# Reshaping a minibinder against a helical face of cingulin

The surface covered by this 92-residue minibinder was a long helical face of a protein listed as cingulin from Enterococcus, possibly a single domain of it. Leucines, phenylalanines and methionine ran along that face, bordered by polar and charged side chains. All structures and binding changes here came from computer prediction, with nothing measured at the bench.

Target sequence: MEQTNNSKLRTEYNQKIIETEQQIDVLTHTKRQLQDLSELLEGDLVRDLRNLQNLNQELVSGGNREASWFQEDLIDRQRKLKQYLQQKNQEFNQECFSMTEQLNEERIQFQEERNKLPWD

Starting binder: DEDEEEEEEDEEEIEKLEEEGDGDGDEGGRKRIRLKQKLILRKMQKELERMKEIREEFKEWLKDDKFVDKLKSDPEEAKKKADEWLEKVDNL

Each candidate was built on, and compared with, the best design so far, called the reference. Replacements always refer to the binder, and target residues are marked as such.

## R55K/K59A

This pair was inferior to the starting design by the score. In helix 2, R55 had lain against target L40 and L41 and formed a salt bridge with target D44, which K59 only grazed. The candidate could not be placed reliably, so its new contacts were unknown.

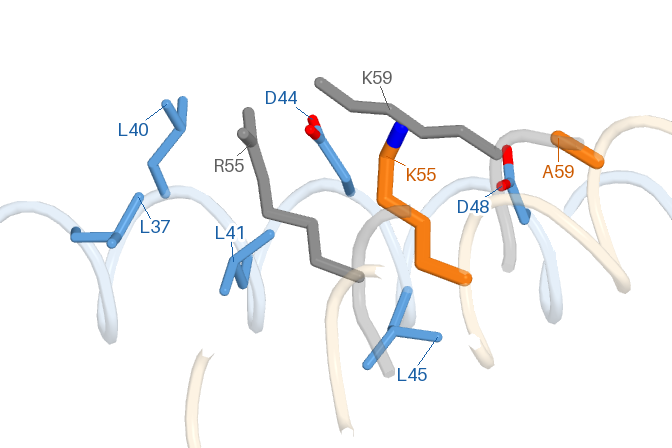
R55K/K59A near target L40, L41 and D44, with old side chains in gray, new ones in orange and target residues in blue. Dashes in these pictures mark polar contacts in a single prediction; a bond that most other predictions lack is treated as absent in the text.

## I33V/Q37M

The score was essentially unchanged, and the reference stayed. Both positions lay in helix 2. The shorter V33 kept target L103 but lost Q102, while methionine, similar in length to glutamine, met the same target Q23, L27 and M99.

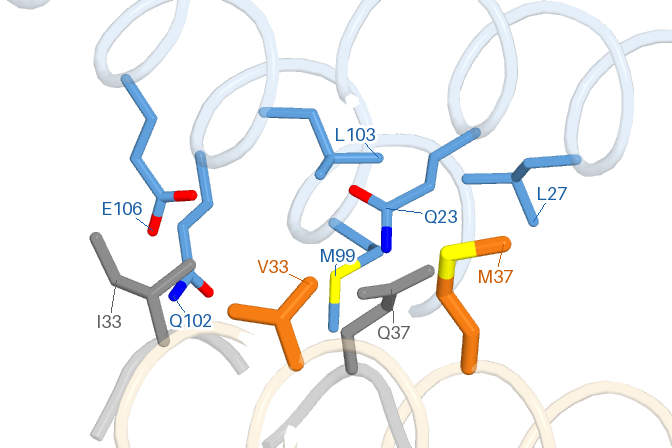
I33V/Q37M beside target Q23, L27, M99, Q102 and L103.

## E47H/I54L/L92V

This candidate underperformed in silico and had no dependable placement. In helix 2, E47 had hydrogen-bonded to target Y84 and I54 had touched target L41, while the terminal L92 also met target Y84. Blame could not be assigned among the three.

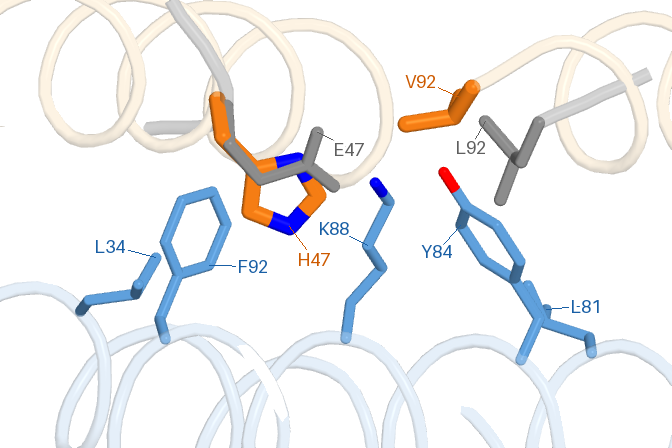
E47H and L92V near target Y84, K88 and F92.

## I33S/Q37M/K43I

The result was a far poorer predicted binder, with no trustworthy arrangement. Q37M had been tolerated alongside valine, so suspicion fell on serine removing the hydrophobic bulk near target L103, or on isoleucine replacing K43 against target F92.

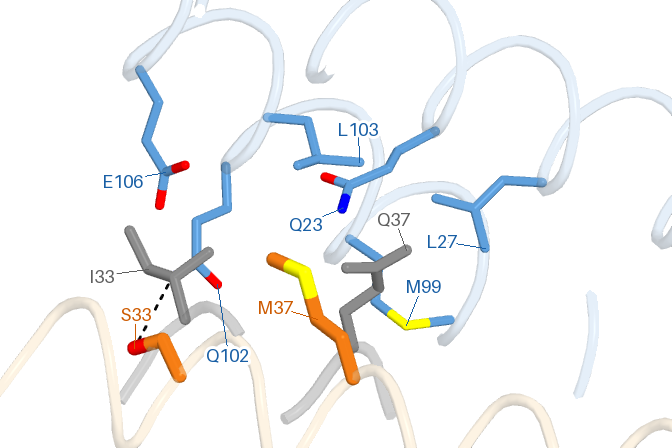
I33S and Q37M near target Q23, M99, Q102 and L103.

## R55K/D90E

These replacements were predicted to destabilize the complex severely. Both preserved charge but altered the reach of a salt bridge, from R55 to target D44 and from D90, in helix 4, to target R77. The model was too uncertain to show whether either survived.

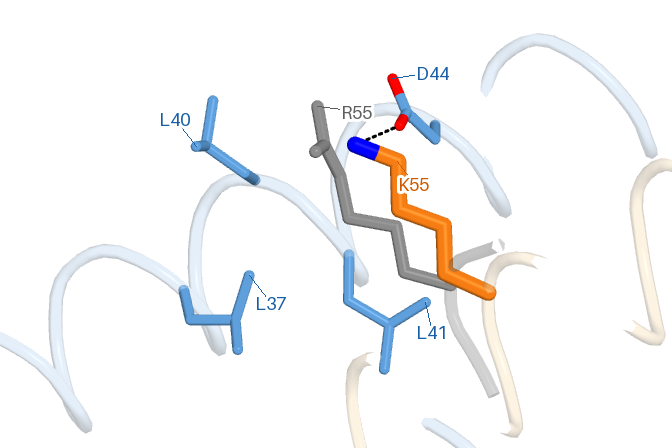
R55K beside target L37, L40, L41 and D44.

## G25L/A82V

This candidate outperformed the reference in silico and replaced it. Loop residue G25 had made no steady contact, whereas leucine reached target E106, Q109 and F110. In helix 4, V82 kept alanine's contact with target F70 and added L52. Extra nonpolar coverage plausibly helped, although the binder also shifted and neither replacement was tested alone.

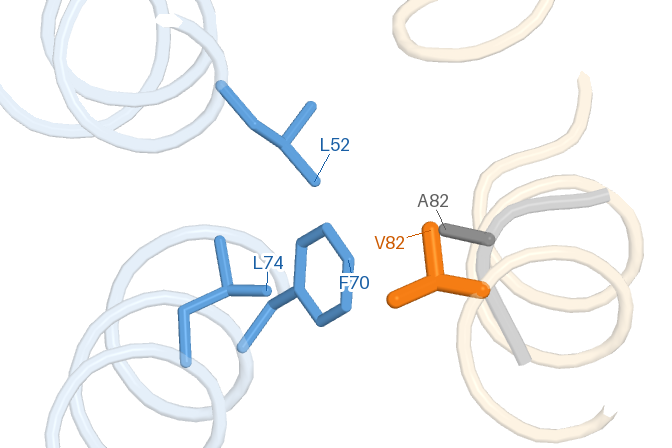
A82V among target L52, F70 and L74.

## F67W/D90E

By the score, this pair was far inferior. F67, in helix 3, had no steady target contact in the new reference, while D90 paired with target R77. Tryptophan's bulk may have disturbed the binder itself, but no reliable complex emerged to check.

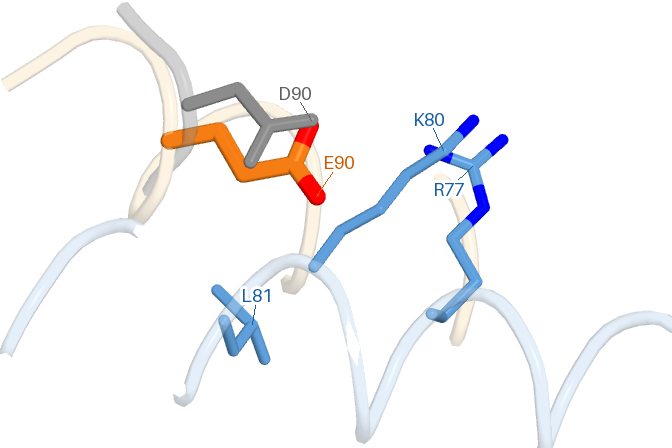
D90E near target R77, K80 and L81.

## K79R/D90E

A better predicted binder resulted and became the reference. In helix 4, R79 kept target F70 and reached E66, giving up lysine's salt bridge to target D73. E90 still paired with target R77, so D90E was not harmful in every setting. Elsewhere, binder R34 gained a hydrogen bond to target T20, and binder E76 left the like-charged target E66. Either might have helped.

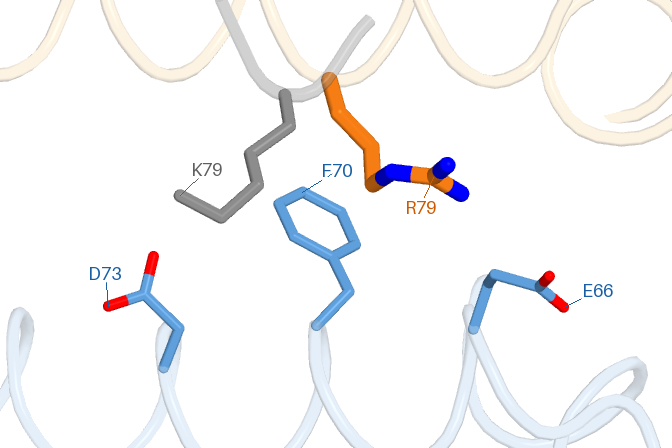
K79R beside target E66, F70 and D73.

## I40A/K52R/L92V

The trio was predicted to stabilize the complex and was carried forward. In helix 2, I40 had rested against target F92, E95 and M99, but alanine only brushed the last two. R52 kept lysine's contact with target L41, and V92 lost a faint one with target Y84. Binder Q37 gained a hydrogen bond to the backbone of target M99, perhaps because alanine left room.

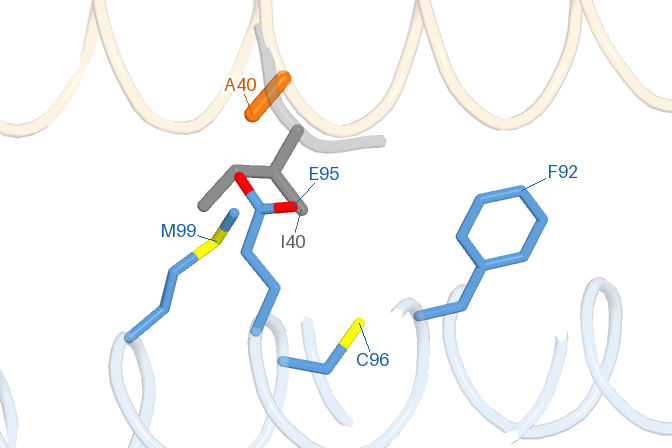
I40A facing target F92, E95, C96 and M99.

## I33L/E47T/F58L

The score hardly moved, so the reference stood. L33 still touched target Q102. T47 kept target F92 but lost glutamate's salt bridge to target K88, and L58, in helix 2, added target L49 to D48. Gains and losses may have cancelled.

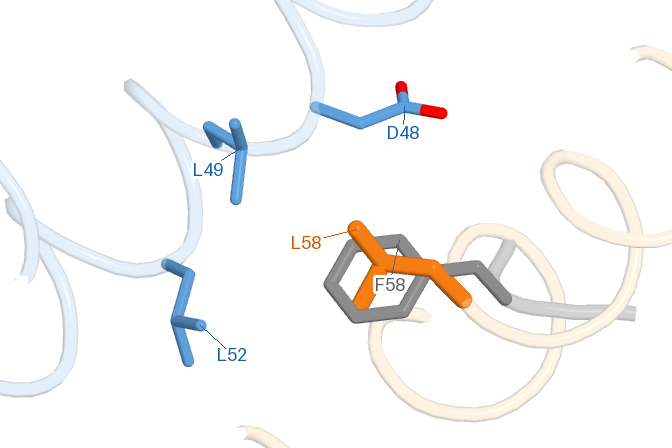
F58L near target D48, L49 and L52.

## I33L/R55K

This combination underperformed in silico. L33 again kept target Q102. K55 stayed against target D44 and L45 but lost arginine's salt bridges to both D44 and D48. Arginine's broad guanidinium group can span neighboring carboxylates, a likely reason why every candidate with lysine here had fallen behind.

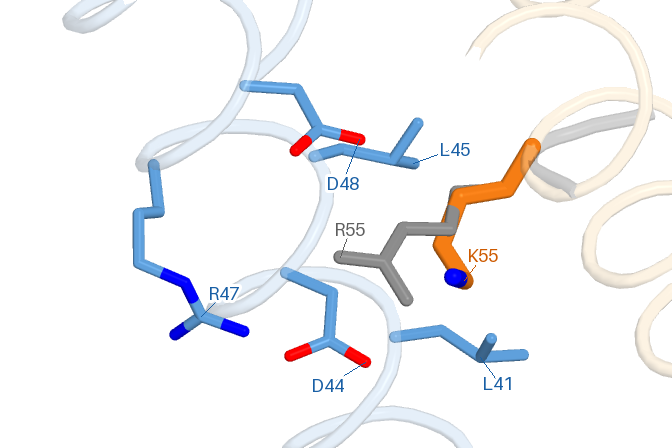
R55K among target L41, D44, L45, R47 and D48.

## A40L/Q45D/R52E

Predicted binding was much poorer. L40 reached target F92, E95 and C96, but the binder shifted. Its new D45 and E52, both in helix 2, lost their predecessors' contacts with target L34 and L41, respectively. Crowding at position 40 or acids beside leucines could each have contributed.

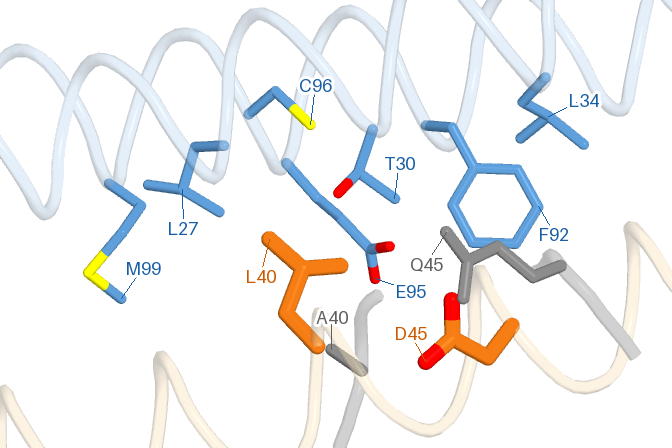
A40L and Q45D near target L34, F92, E95 and C96.

## Q37E/V82Q

This candidate was markedly inferior by the score. Q37 had hydrogen-bonded to target Q23 and the M99 backbone, and E37 lost both bonds. Unlike an amide, a carboxylate cannot donate to a backbone carbonyl. Q82 still touched target L52 but brought a polar group to a greasy patch.

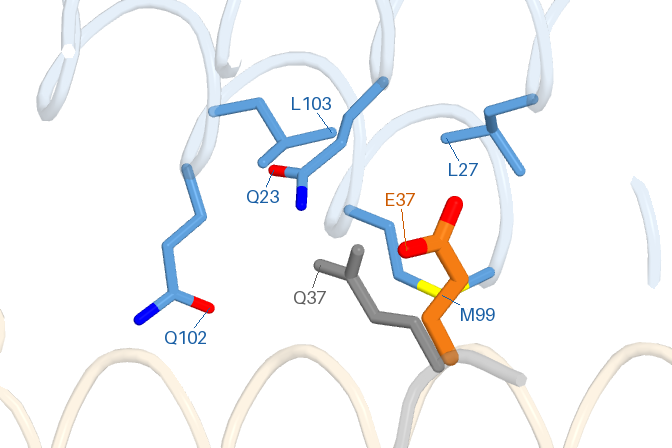
Q37E beside target Q23, M99 and L103.

## L48G/V82E

A large destabilization was predicted, and the binder found no convincing position. L48, in helix 2, had nestled among target L34, L37, S38, L41 and F92. Glycine removed that side chain and tends to loosen helices, while E82 put charge where valine had met target L52.

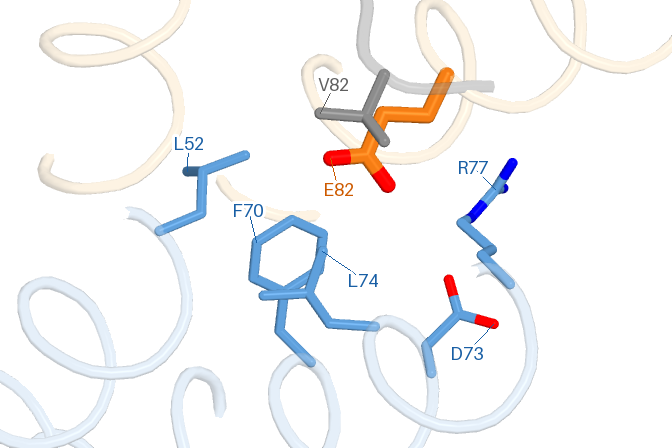
V82E near target L52, F70 and L74.

## R34E/E76K

The two charge reversals gave a poorer predicted binder. R34, in helix 2, had formed salt bridges with target E19 and E106 and a hydrogen bond with T20, whereas E34 merely skimmed target Q23. K76, in helix 4, ended a like-charge approach to target E66 but made no steady contact, apparently too little compensation.

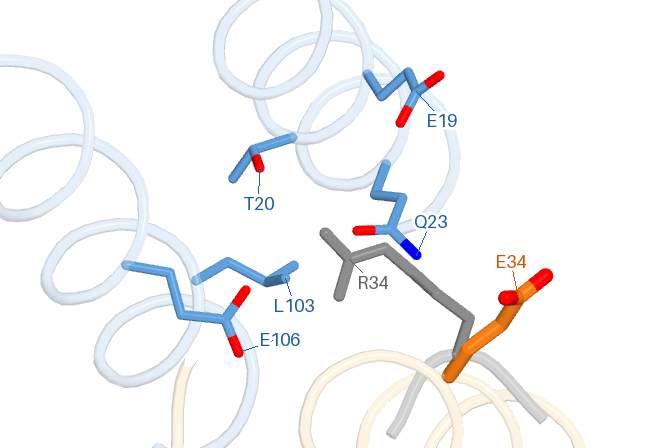
R34E near target E19, T20, Q23 and E106.

## Q37E/D83T

In silico, this pair underperformed. E37 kept the hydrogen bond to target Q23 this time but again lost the one to the M99 backbone. T83, in helix 4, removed a like-charge approach to target D73 at the cost of a salt bridge with target R77.

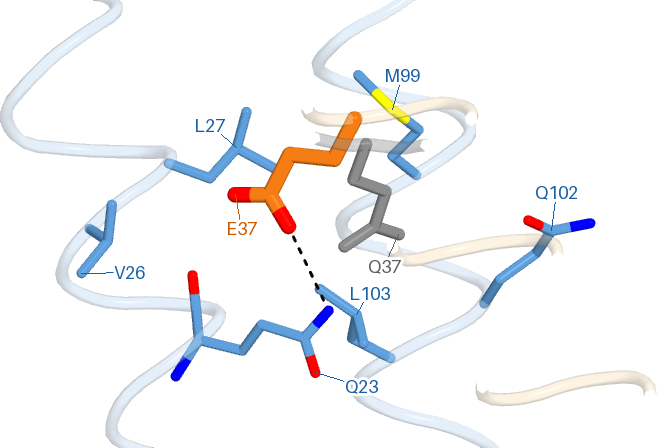
Q37E among target Q23, L27 and M99.

## L41F/E90V

The score rated this candidate inferior. In helix 2, F41 added target L34 and F92 to leucine's contacts with L27 and T30. V90 touched target L81 and Y84 but lost a backbone hydrogen bond to the latter. Binder R34 also lost its salt bridge to target E19, so the ring may have nudged the helix.

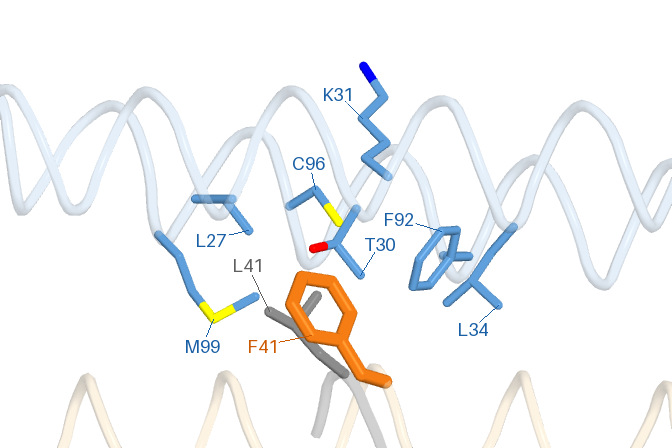
L41F among target L27, T30, L34 and F92.

## L41Y/K72M

These replacements were predicted to destabilize the complex strongly. Y41 hydrogen-bonded to the backbone of target L27 and newly reached L34, C96 and M99, while M72, in helix 3, settled against target L59. Yet binder R30 and R34 both lost their salt bridges to target E19, suggesting again that an aromatic ring here disrupted interactions farther along.

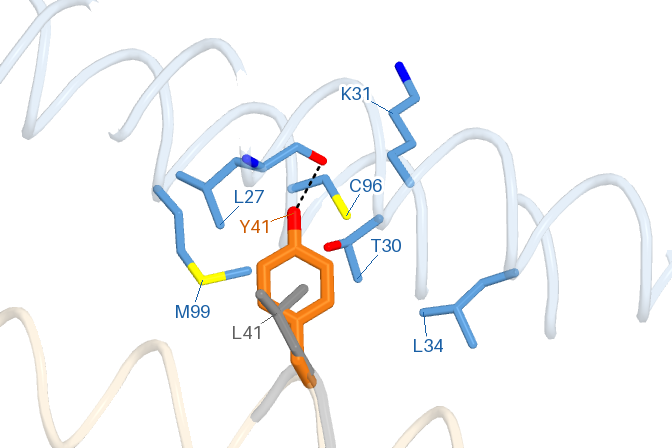
L41Y among target L27, T30, L34, C96 and M99.

## E47Q/L48R

Predicted binding stayed about level, and the reference was retained. Q47 lost target F92 and the salt bridge to K88. R48 kept leucine's contacts with target L34, L37, L41 and F92 and hydrogen-bonded to S38, its long aliphatic stem apparently standing in for leucine.

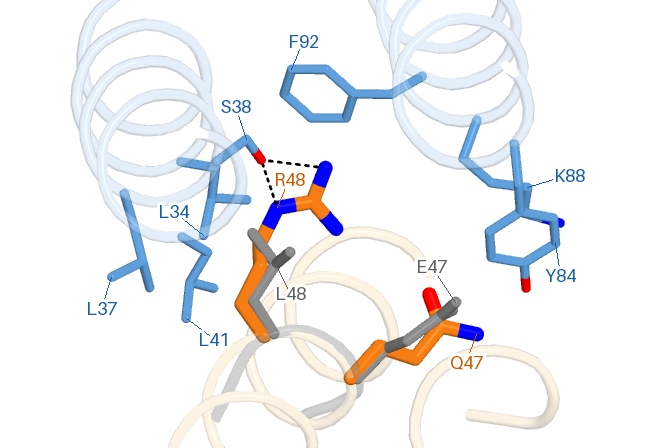
E47Q/L48R near target L34, L37, S38, K88 and F92.

## What the predictions favored

The best design carried G25L/I40A/K52R/K79R/A82V/D90E/L92V. It was far superior to the start by the score and had a confidently modelled interface.

Final binder: DEDEEEEEEDEEEIEKLEEEGDGDLDEGGRKRIRLKQKLALRKMQKELERMREIREEFKEWLKDDKFVDKLKSDPEEARKKVDEWLEKVENV

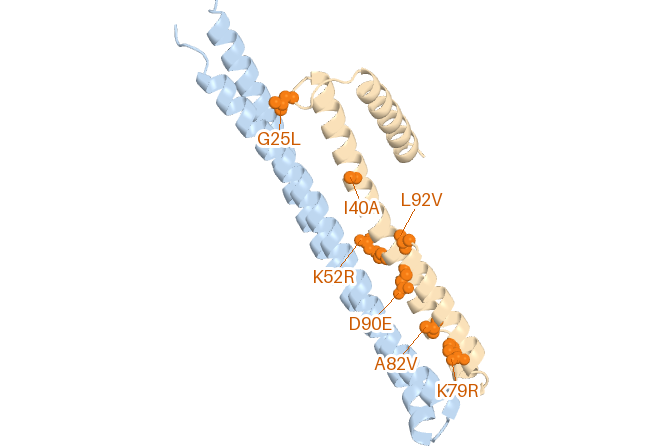
The final complex, with the target in pale blue, the binder in pale orange and side chains that differ from the start as orange spheres.

Replacements always came in groups, so these preferences were inferences. Helix 2 carried most of the interface. The predictions favored arginines facing acidic patches: binder R30 and R34 toward target E19 and E106, and binder R55 toward target D44 and D48. Between them, they favored an uncharged residue at binder position 37, alanine at 40, leucine at 41 and a substantial aliphatic portion at 48, where binder M44 helped cover target L34 and F92. Beyond that helix, the preferred designs had nonpolar binder L25 against target F110 and V82 against target L52. Binder positions 33, 47 and 58 tolerated some variation.

The predictions argued against lysine at binder position 55, acids at 34 or 37, aromatic rings at 41, glycine at 48 and polar groups at 82. Added local contact tended not to pay off when the surrounding salt bridges were lost.